The starting design is a nanobody directed at a Bacteroidaceae protein annotated as peptidase S41, possibly a single domain of it. All structures here are modeled, so read every effect on binding as a prediction.

Target: MESEMLMDEVVRLLRQGCSVTLRVTGKSMCPFLMPTRDKVLLCPALSFRIGDIVLVGTATKEFVLHRIYEMGMDTLLLMGDGNLSQMEVCSRDVVLGKAVKIIRKGHEVDCSSRMERFLSLTWMRLRPFRRGLLVVCRFFLNGLDDKK

Starting nanobody: QVQLQESGGGLVQAGGSLTLSCAVSGLTISSLDMGWFRQAPGKEREFVAAIITALGSAYYTDSVKGRFTISRDNAKNTVFLQMNSLKPEDTAVYYCAAIDSSKGYYTFSEEGIDYWGQGTQVTVSS

Computed backbone of the complex, before any changes:
Amino acid sequence: MESEMLMDEVVRLLRQGCSVTLRVTGKSMCPFLMPTRDKVLLCPALSFRIGDIVLVGTATKEFVLHRIYEMGMDTLLLMGDGNLSQMEVCSRDVVLGKAVKIIRKGHEVDCSSRMERFLSLTWMRLRPFRRGLLVVCRFFLNGLDDKK
Amino acid sequence: QVQLQESGGGLVQAGGSLTLSCAVSGLTISSLDMGWFRQAPGKEREFVAAIITALGSAYYTDSVKGRFTISRDNAKNTVFLQMNSLKPEDTAVYYCAAIDSSKGYYTFSEEGIDYWGQGTQVTVSS
């Protein structure tokens, strides 16, 4: 019930120019989006830049919420922050919206803030070390969140 | 008719090098995203490398990074895979693969490939 009806409603709202809040359910955007803990506010967008997180609908009626790693004129290369090697290619035309805020236990993180942009772009550059970084980040950040 | 013809496979000792070629007919490679997959005996066909025309960038599976280089020659309508520092684990049938770059969404996976070559055997002996 939730999968197909929710996807159709989300697509409809975003194409009407409305914002949508989605709960993060997958691990492919760890550590920037954590399942269960985080929600993401998505808005329709006419422009994108490297480092933006975008929502794309697949042919199998699933959502992909991943970061833009490269851009051409009409083509985007996407990768989840928690993925080691898998990448996706899509046209701009299939992008439904982009993340503008991360909602976390009463805090909001502005995706376009200087700090979040710096962290995102640094993470993208540290890709060769990602396997080790993910292990440390999951252990350390989750432990700190639990203690606070 | 779109056809992909691989060549350059063979037997090589570990540490050696081979260059695979894939000649494309029926379409220009400028309208395609080109790549290489491989299939070792008893295993599924796996992604090796791709070059994305719209981005001009090359992508590799982790096990071949730094050893393999994909390149293209638009005048010859040919894509190449330079394989250096070969290991016995690289032994496989290598397939040229192409994706119509007009697709709206795809991954570098077997399901996303529109055209396949017949394959060329690469055997790396210890």

Residues are numbered sequentially along each chain, without an antibody numbering scheme. The binder's CDR3 lies along a target strand, where G104 and Y106 form backbone hydrogen bonds with target S91 and V89. Between them, binder Y105 rests against target V56, T58, V64, E88 and C90. In CDR2, I52, A54 and L55 supply nonpolar contacts, while S57 and Y59 hydrogen-bond to target E70.

Each step makes one or more swaps in the incumbent, the best design so far, which is initially this one.

## Step 1

Is S57R beneficial, detrimental or neutral?

Prediction: Neutral, and the incumbent stays. In CDR2, serine's hydrogen bond to target E70 becomes an arginine salt bridge. Binder Y59 gains packing against E70 while L55 loses it, so the changes may roughly cancel.

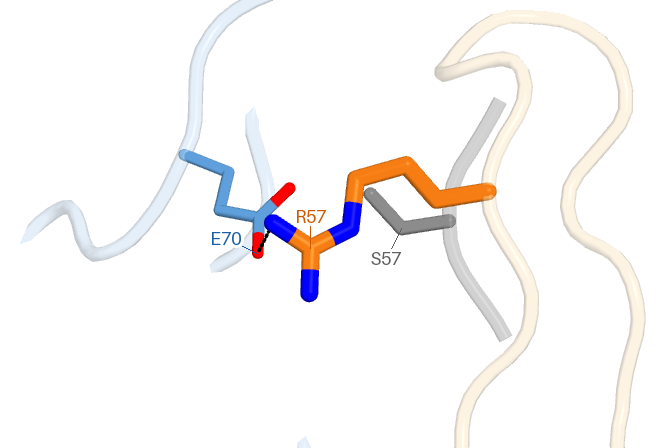
S57R beside target E70, with the old side chain in gray, the new in orange and target residues in blue. Here and below, any dashes link polar atoms that lie close in one sampled model; the text goes by what most predictions agree on, which may be fewer bonds.

## Step 2

Hypothetically, would S57D, Y105L and T107D leave this nanobody worse at binding the target, or better?

Prediction: Much worse, with no reliable docking. The aspartates replace residues that touch target E70 and E88, inviting charge repulsion, and leucine lacks tyrosine's broad ring. Any of the three could be responsible.

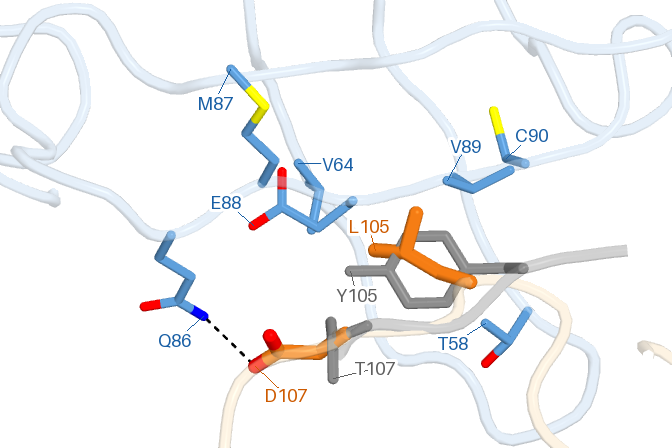
Y105L and T107D with target T58, V64 and Q86 through C90.

## Step 3

What is the effect of Y106V on binding?

Prediction: Negative. Valine keeps this CDR3 position's backbone bond and packing with target V89, and binder F108 even gains a backbone bond to target M87. The contacts do not explain the decline, though the larger ring may cover the surface better.

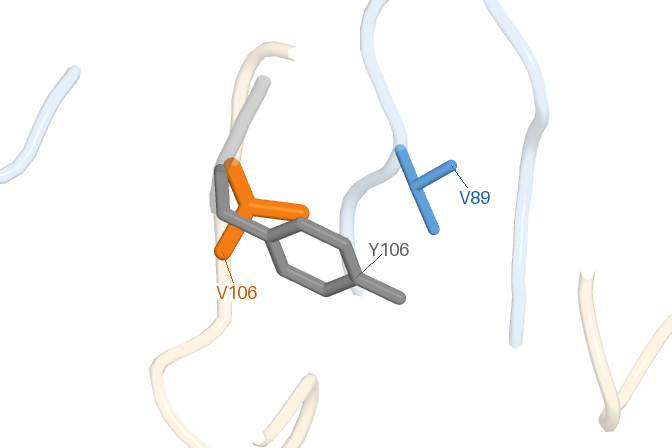
Y106V beside target V89.

## Step 4

Could you say whether L55F, Y105I and F108S together favor binding?

Prediction: No, they are strongly unfavorable, and the model cannot place the binder with confidence. Phenylalanine adds bulk where L55 meets target E70, M71 and T75. CDR3 loses two rings, the well-packed Y105 and F108, which only grazes target M87 and V89. Their separate costs are unknown.

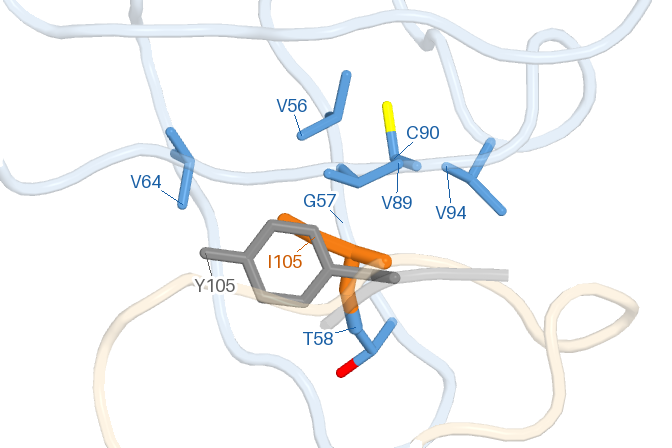
Y105I among target V56, G57, T58, V64, V89, C90 and V94.

## Step 5

Does the design bind worse than the incumbent after L55W, Y59M and Y105S?

Prediction: Yes, far worse, and no dependable pose emerges. Tryptophan may crowd L55's site, methionine cannot reproduce Y59's hydroxyl bond to target E70, and serine is too small to cover Y105's patch.

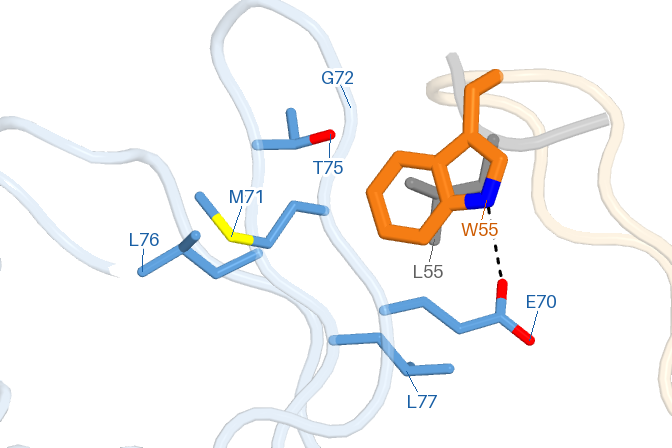
L55W with target E70, M71, G72, T75, L76 and L77.

## Step 6

Does G104P hurt or help binding?

Prediction: It helps, and this design becomes the incumbent. Proline keeps glycine's backbone hydrogen bond with target S91. Its ring restricts the backbone, so it plausibly holds CDR3 in a shape suited to pairing with the target strand.

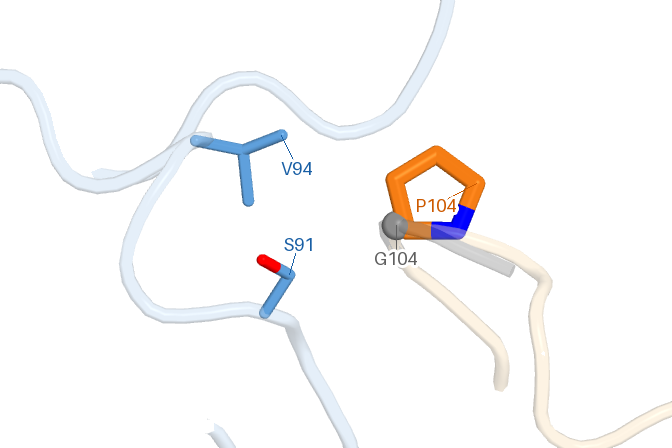
G104P near target S91 and V94.

## Step 7

Which label suits I52H: beneficial, detrimental or neutral?

Prediction: Strongly detrimental. In CDR2, isoleucine rests on target V89, while histidine touches both V89 and L77. Despite the added contact, a polar ring probably suits these hydrophobic neighbors poorly and may be costly to shield from water.

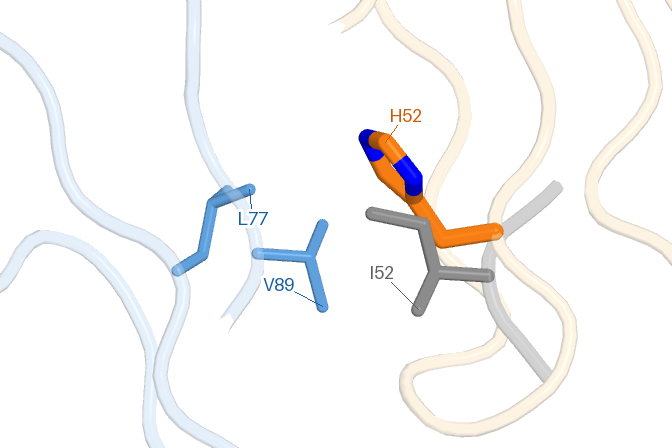
I52H against target L77 and V89.

## Step 8

Would G56R weaken the nanobody's hold on the target or strengthen it?

Prediction: Neither, so the swap is not kept. Neither glycine nor arginine makes lasting contact with the target from this CDR2 position, which probably leaves the new charge in solvent.

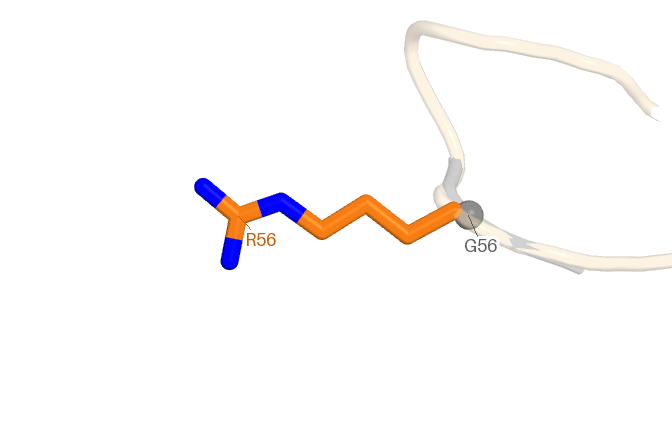
G56R, with no target residue near enough to draw.

## Step 9

What effect do L55P, S57T and T107S have on binding?

Prediction: Strongly negative. Binder positions 55 and 57 both lose steady contact, A54 leaves target T75, and Y59 loses its hydrogen bond to target E70. Binder S107 still touches target E88. The damage appears centered on CDR2, which proline may distort, although no swap is isolated here.

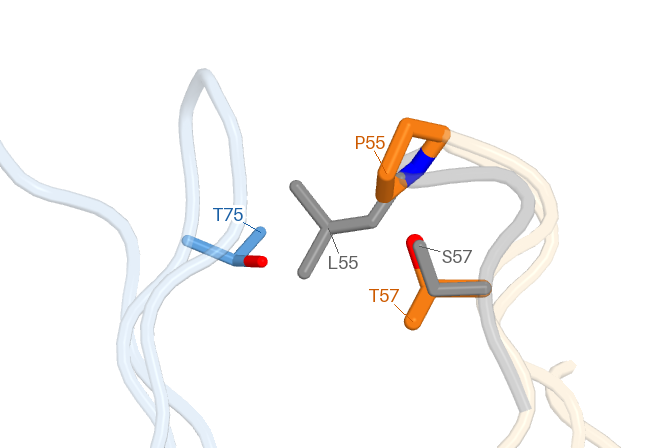
L55P and S57T near target T75, with the old binder laid onto the new pose.

## Step 10

Are T28S, P104K and T107S a favorable combination?

Prediction: Neither favorable nor harmful, and the incumbent stays. Position 28 in CDR1 has no steady target contact either way. Lysine keeps the backbone bond to target S91, packs against target D93 and V94, and forms a salt bridge with D93. These gains may offset the loss of proline's rigidity. Binder S107 only brushes target E88.

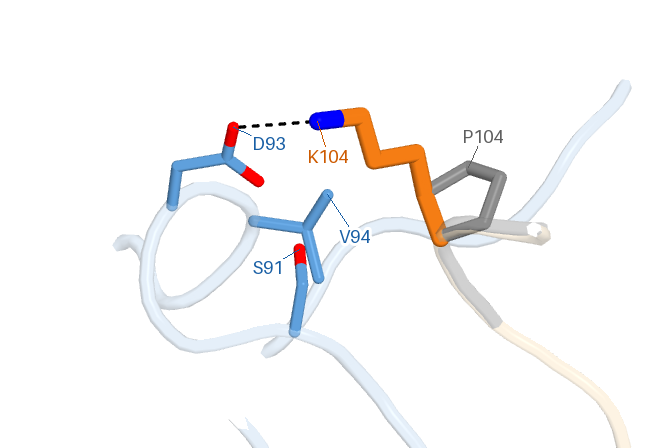
P104K with target S91, D93 and V94.

## Step 11

Is binding worse than the incumbent's after P104F?

Prediction: Yes, it is worse. Phenylalanine keeps the backbone bond to target S91 and lies against target V94. It offers neither proline's constraint nor lysine's salt bridge, and hydrophobic bulk alone seems an inadequate substitute.

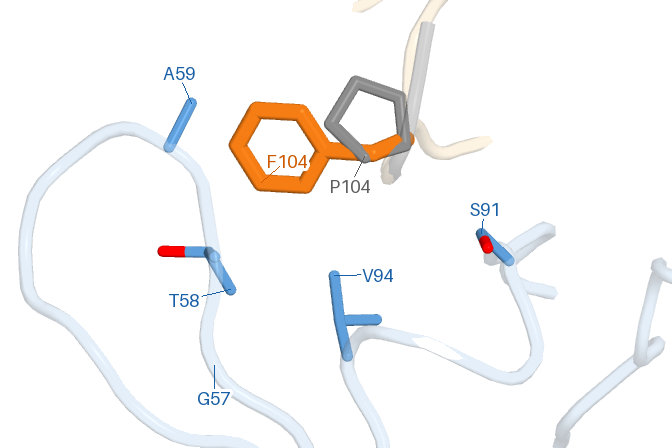
P104F near target G57, T58, A59, S91 and V94.

## Step 12

Do S57Y, Y59R and T107A hurt or help?

Prediction: They hurt badly. Binder Y57 keeps a hydrogen bond to target E70. Binder R59 forms a salt bridge with E70 and still lies on target L77 and M87, but brings positive charge near target R127. Binder A107 touches target Q86 instead of E88, and L55 loses target T75. Repulsion and disturbed packing may outweigh the salt bridge.

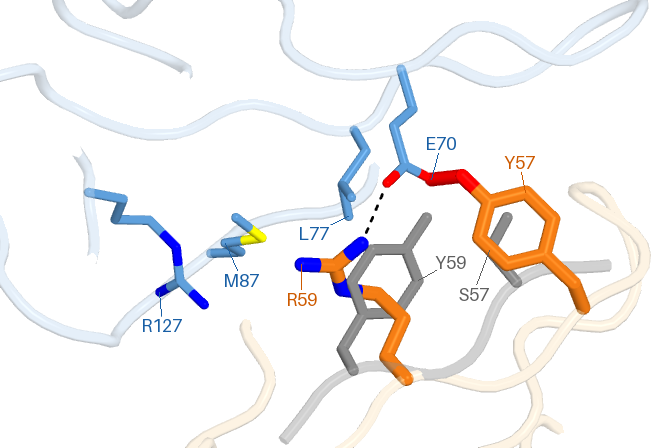
Y59R and S57Y with target E70, L77, M87 and R127.

## Step 13

Is the combination of S30T, I52V and S57R beneficial, detrimental or neutral?

Prediction: Beneficial, and all three swaps enter the new incumbent. Position 30 in CDR1 makes no steady contact, the smaller V52 still rests on target V89, and R57 forms a salt bridge with target E70.

Nearby, binder Y59 gains packing on E70 while L55 gives up target E70 and M71. Binder Y105 loses target V56 but gains a hydrogen bond to target E88. Since S57R alone is predicted to be neutral in step 1, the benefit may come from its companions or from how they fit together.

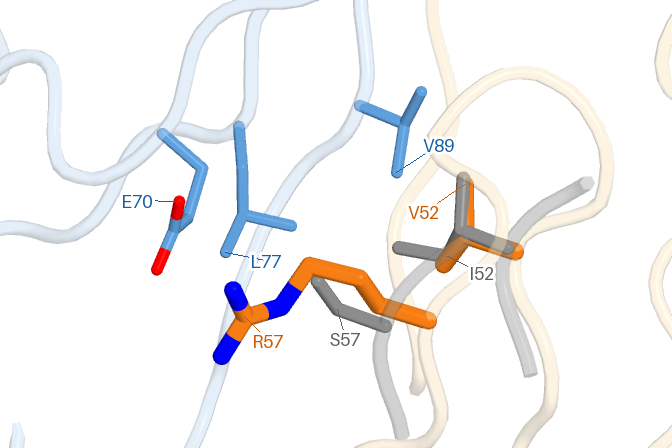
I52V and S57R with target E70, L77 and V89.

## Step 14

With V52I, R57S and P104G, would the nanobody be a weaker binder or a stronger one?

Prediction: Much weaker. These swaps restore the starting sequence except for T30. The salt bridge to target E70 reverts to a hydrogen bond, glycine lacks the contact that proline now makes with target V94, and binder Y105 loses its bond to target E88. Binder L55 regains target E70 and M71 but leaves L77. This suggests that S30T alone does not account for the progress.

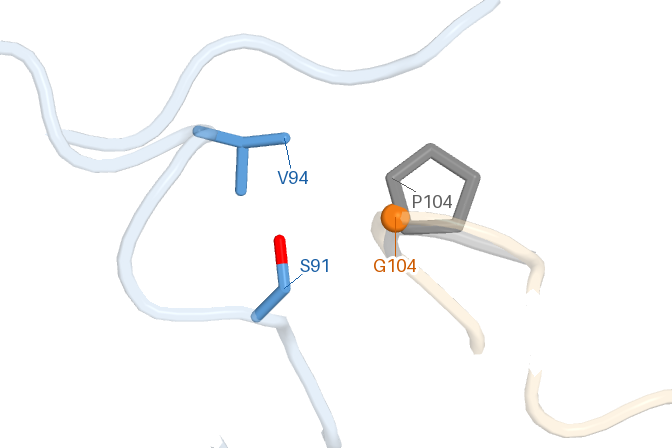
P104G near target S91 and V94.

## Step 15

What is the effect of T107S?

Prediction: Neutral, so the incumbent keeps threonine. Without the methyl group, packing against target E88 fades to a light touch, and binder Y105 loses its hydrogen bond to E88. Neither contact appears essential.

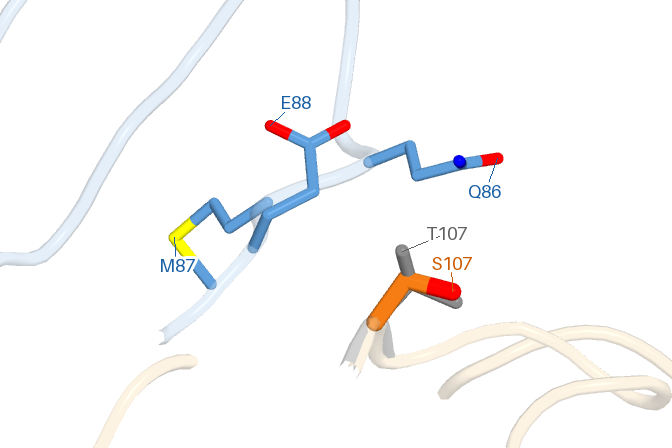
T107S beside target Q86, M87 and E88.

## Step 16

Would you call Y59N, P104K and S109M favorable for binding?

Prediction: No, strongly unfavorable. Asparagine barely reaches target E70 and L77, where tyrosine packs against both and M87. Binder K104 again pairs with target D93, M109 settles against target Q86, and Y105 loses its bond to target E88. Because P104K appears tolerated in step 10, losing Y59's ring is the leading suspect, though unproven.

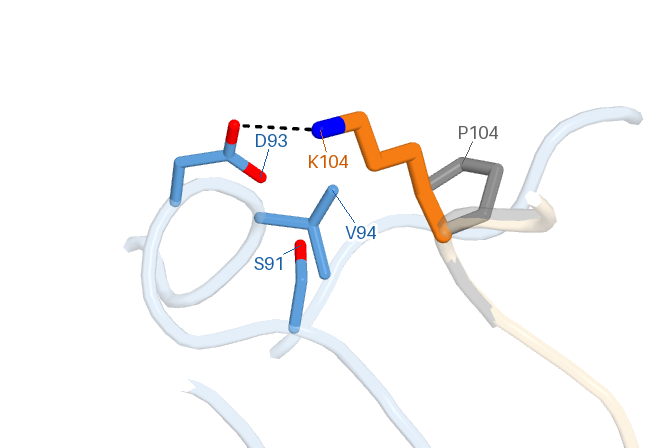
P104K alongside target S91, D93 and V94.

## Step 17

Do A54F, Y105R and F108D leave a worse binder than the incumbent?

Prediction: Yes, far worse, with no trustworthy placement on the target. Phenylalanine adds bulk where alanine meets target T75. Charged side chains replace two CDR3 rings: Y105, which covers target T58, V64, E88 and C90, and F108, which by now rests on target V89. Burying charge there is probably costly.

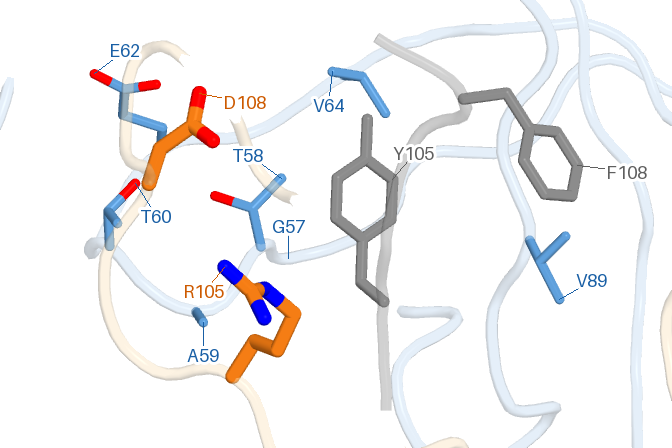
Y105R and F108D, with the variant laid onto the earlier design's pose, near target G57, T58, A59, T60, E62, V64 and V89.

## What this target wants

The best design comes from step 13 and carries S30T, I52V, S57R and G104P. It is predicted to bind far better than the start, with a confidently modeled interface.

Final nanobody: QVQLQESGGGLVQAGGSLTLSCAVSGLTITSLDMGWFRQAPGKEREFVAAIVTALGRAYYTDSVKGRFTISRDNAKNTVFLQMNSLKPEDTAVYYCAAIDSSKPYYTFSEEGIDYWGQGTQVTVSS

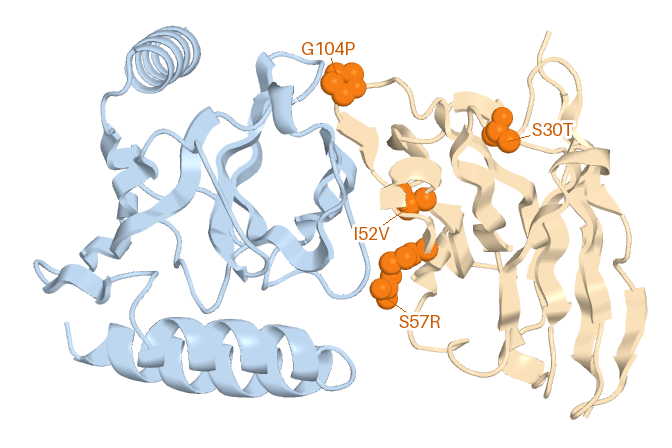
The final complex, with the target in pale blue, the binder in pale orange and side chains that differ from the start as orange spheres.

The predictions favor a CDR3 that pairs with the target backbone, through binder positions 104, 106 and 108 bonding to target S91, V89 and M87. Proline is preferred at 104 over glycine or phenylalanine, and lysine appears tolerated. Tyrosine is favored over valine at 106, while 107 accepts threonine or serine. Y105 looks central: every design replacing it loses a reliable pose, although each also carries other swaps. The same caveat applies to keeping F108.

In CDR2, the models favor a compact aliphatic residue at 52 against target V89, A54 and L55 against target T75, and tyrosine at 59 across target E70, L77 and M87. Arginine at 57 pairs with E70 and belongs to the best combination without a predicted gain on its own.

They argue against histidine at 52 and, less directly, against large rings or proline at 55, acidic residues facing target E70 or E88, and added positive charge near target R127. An extra contact or salt bridge does not by itself ensure better predicted binding.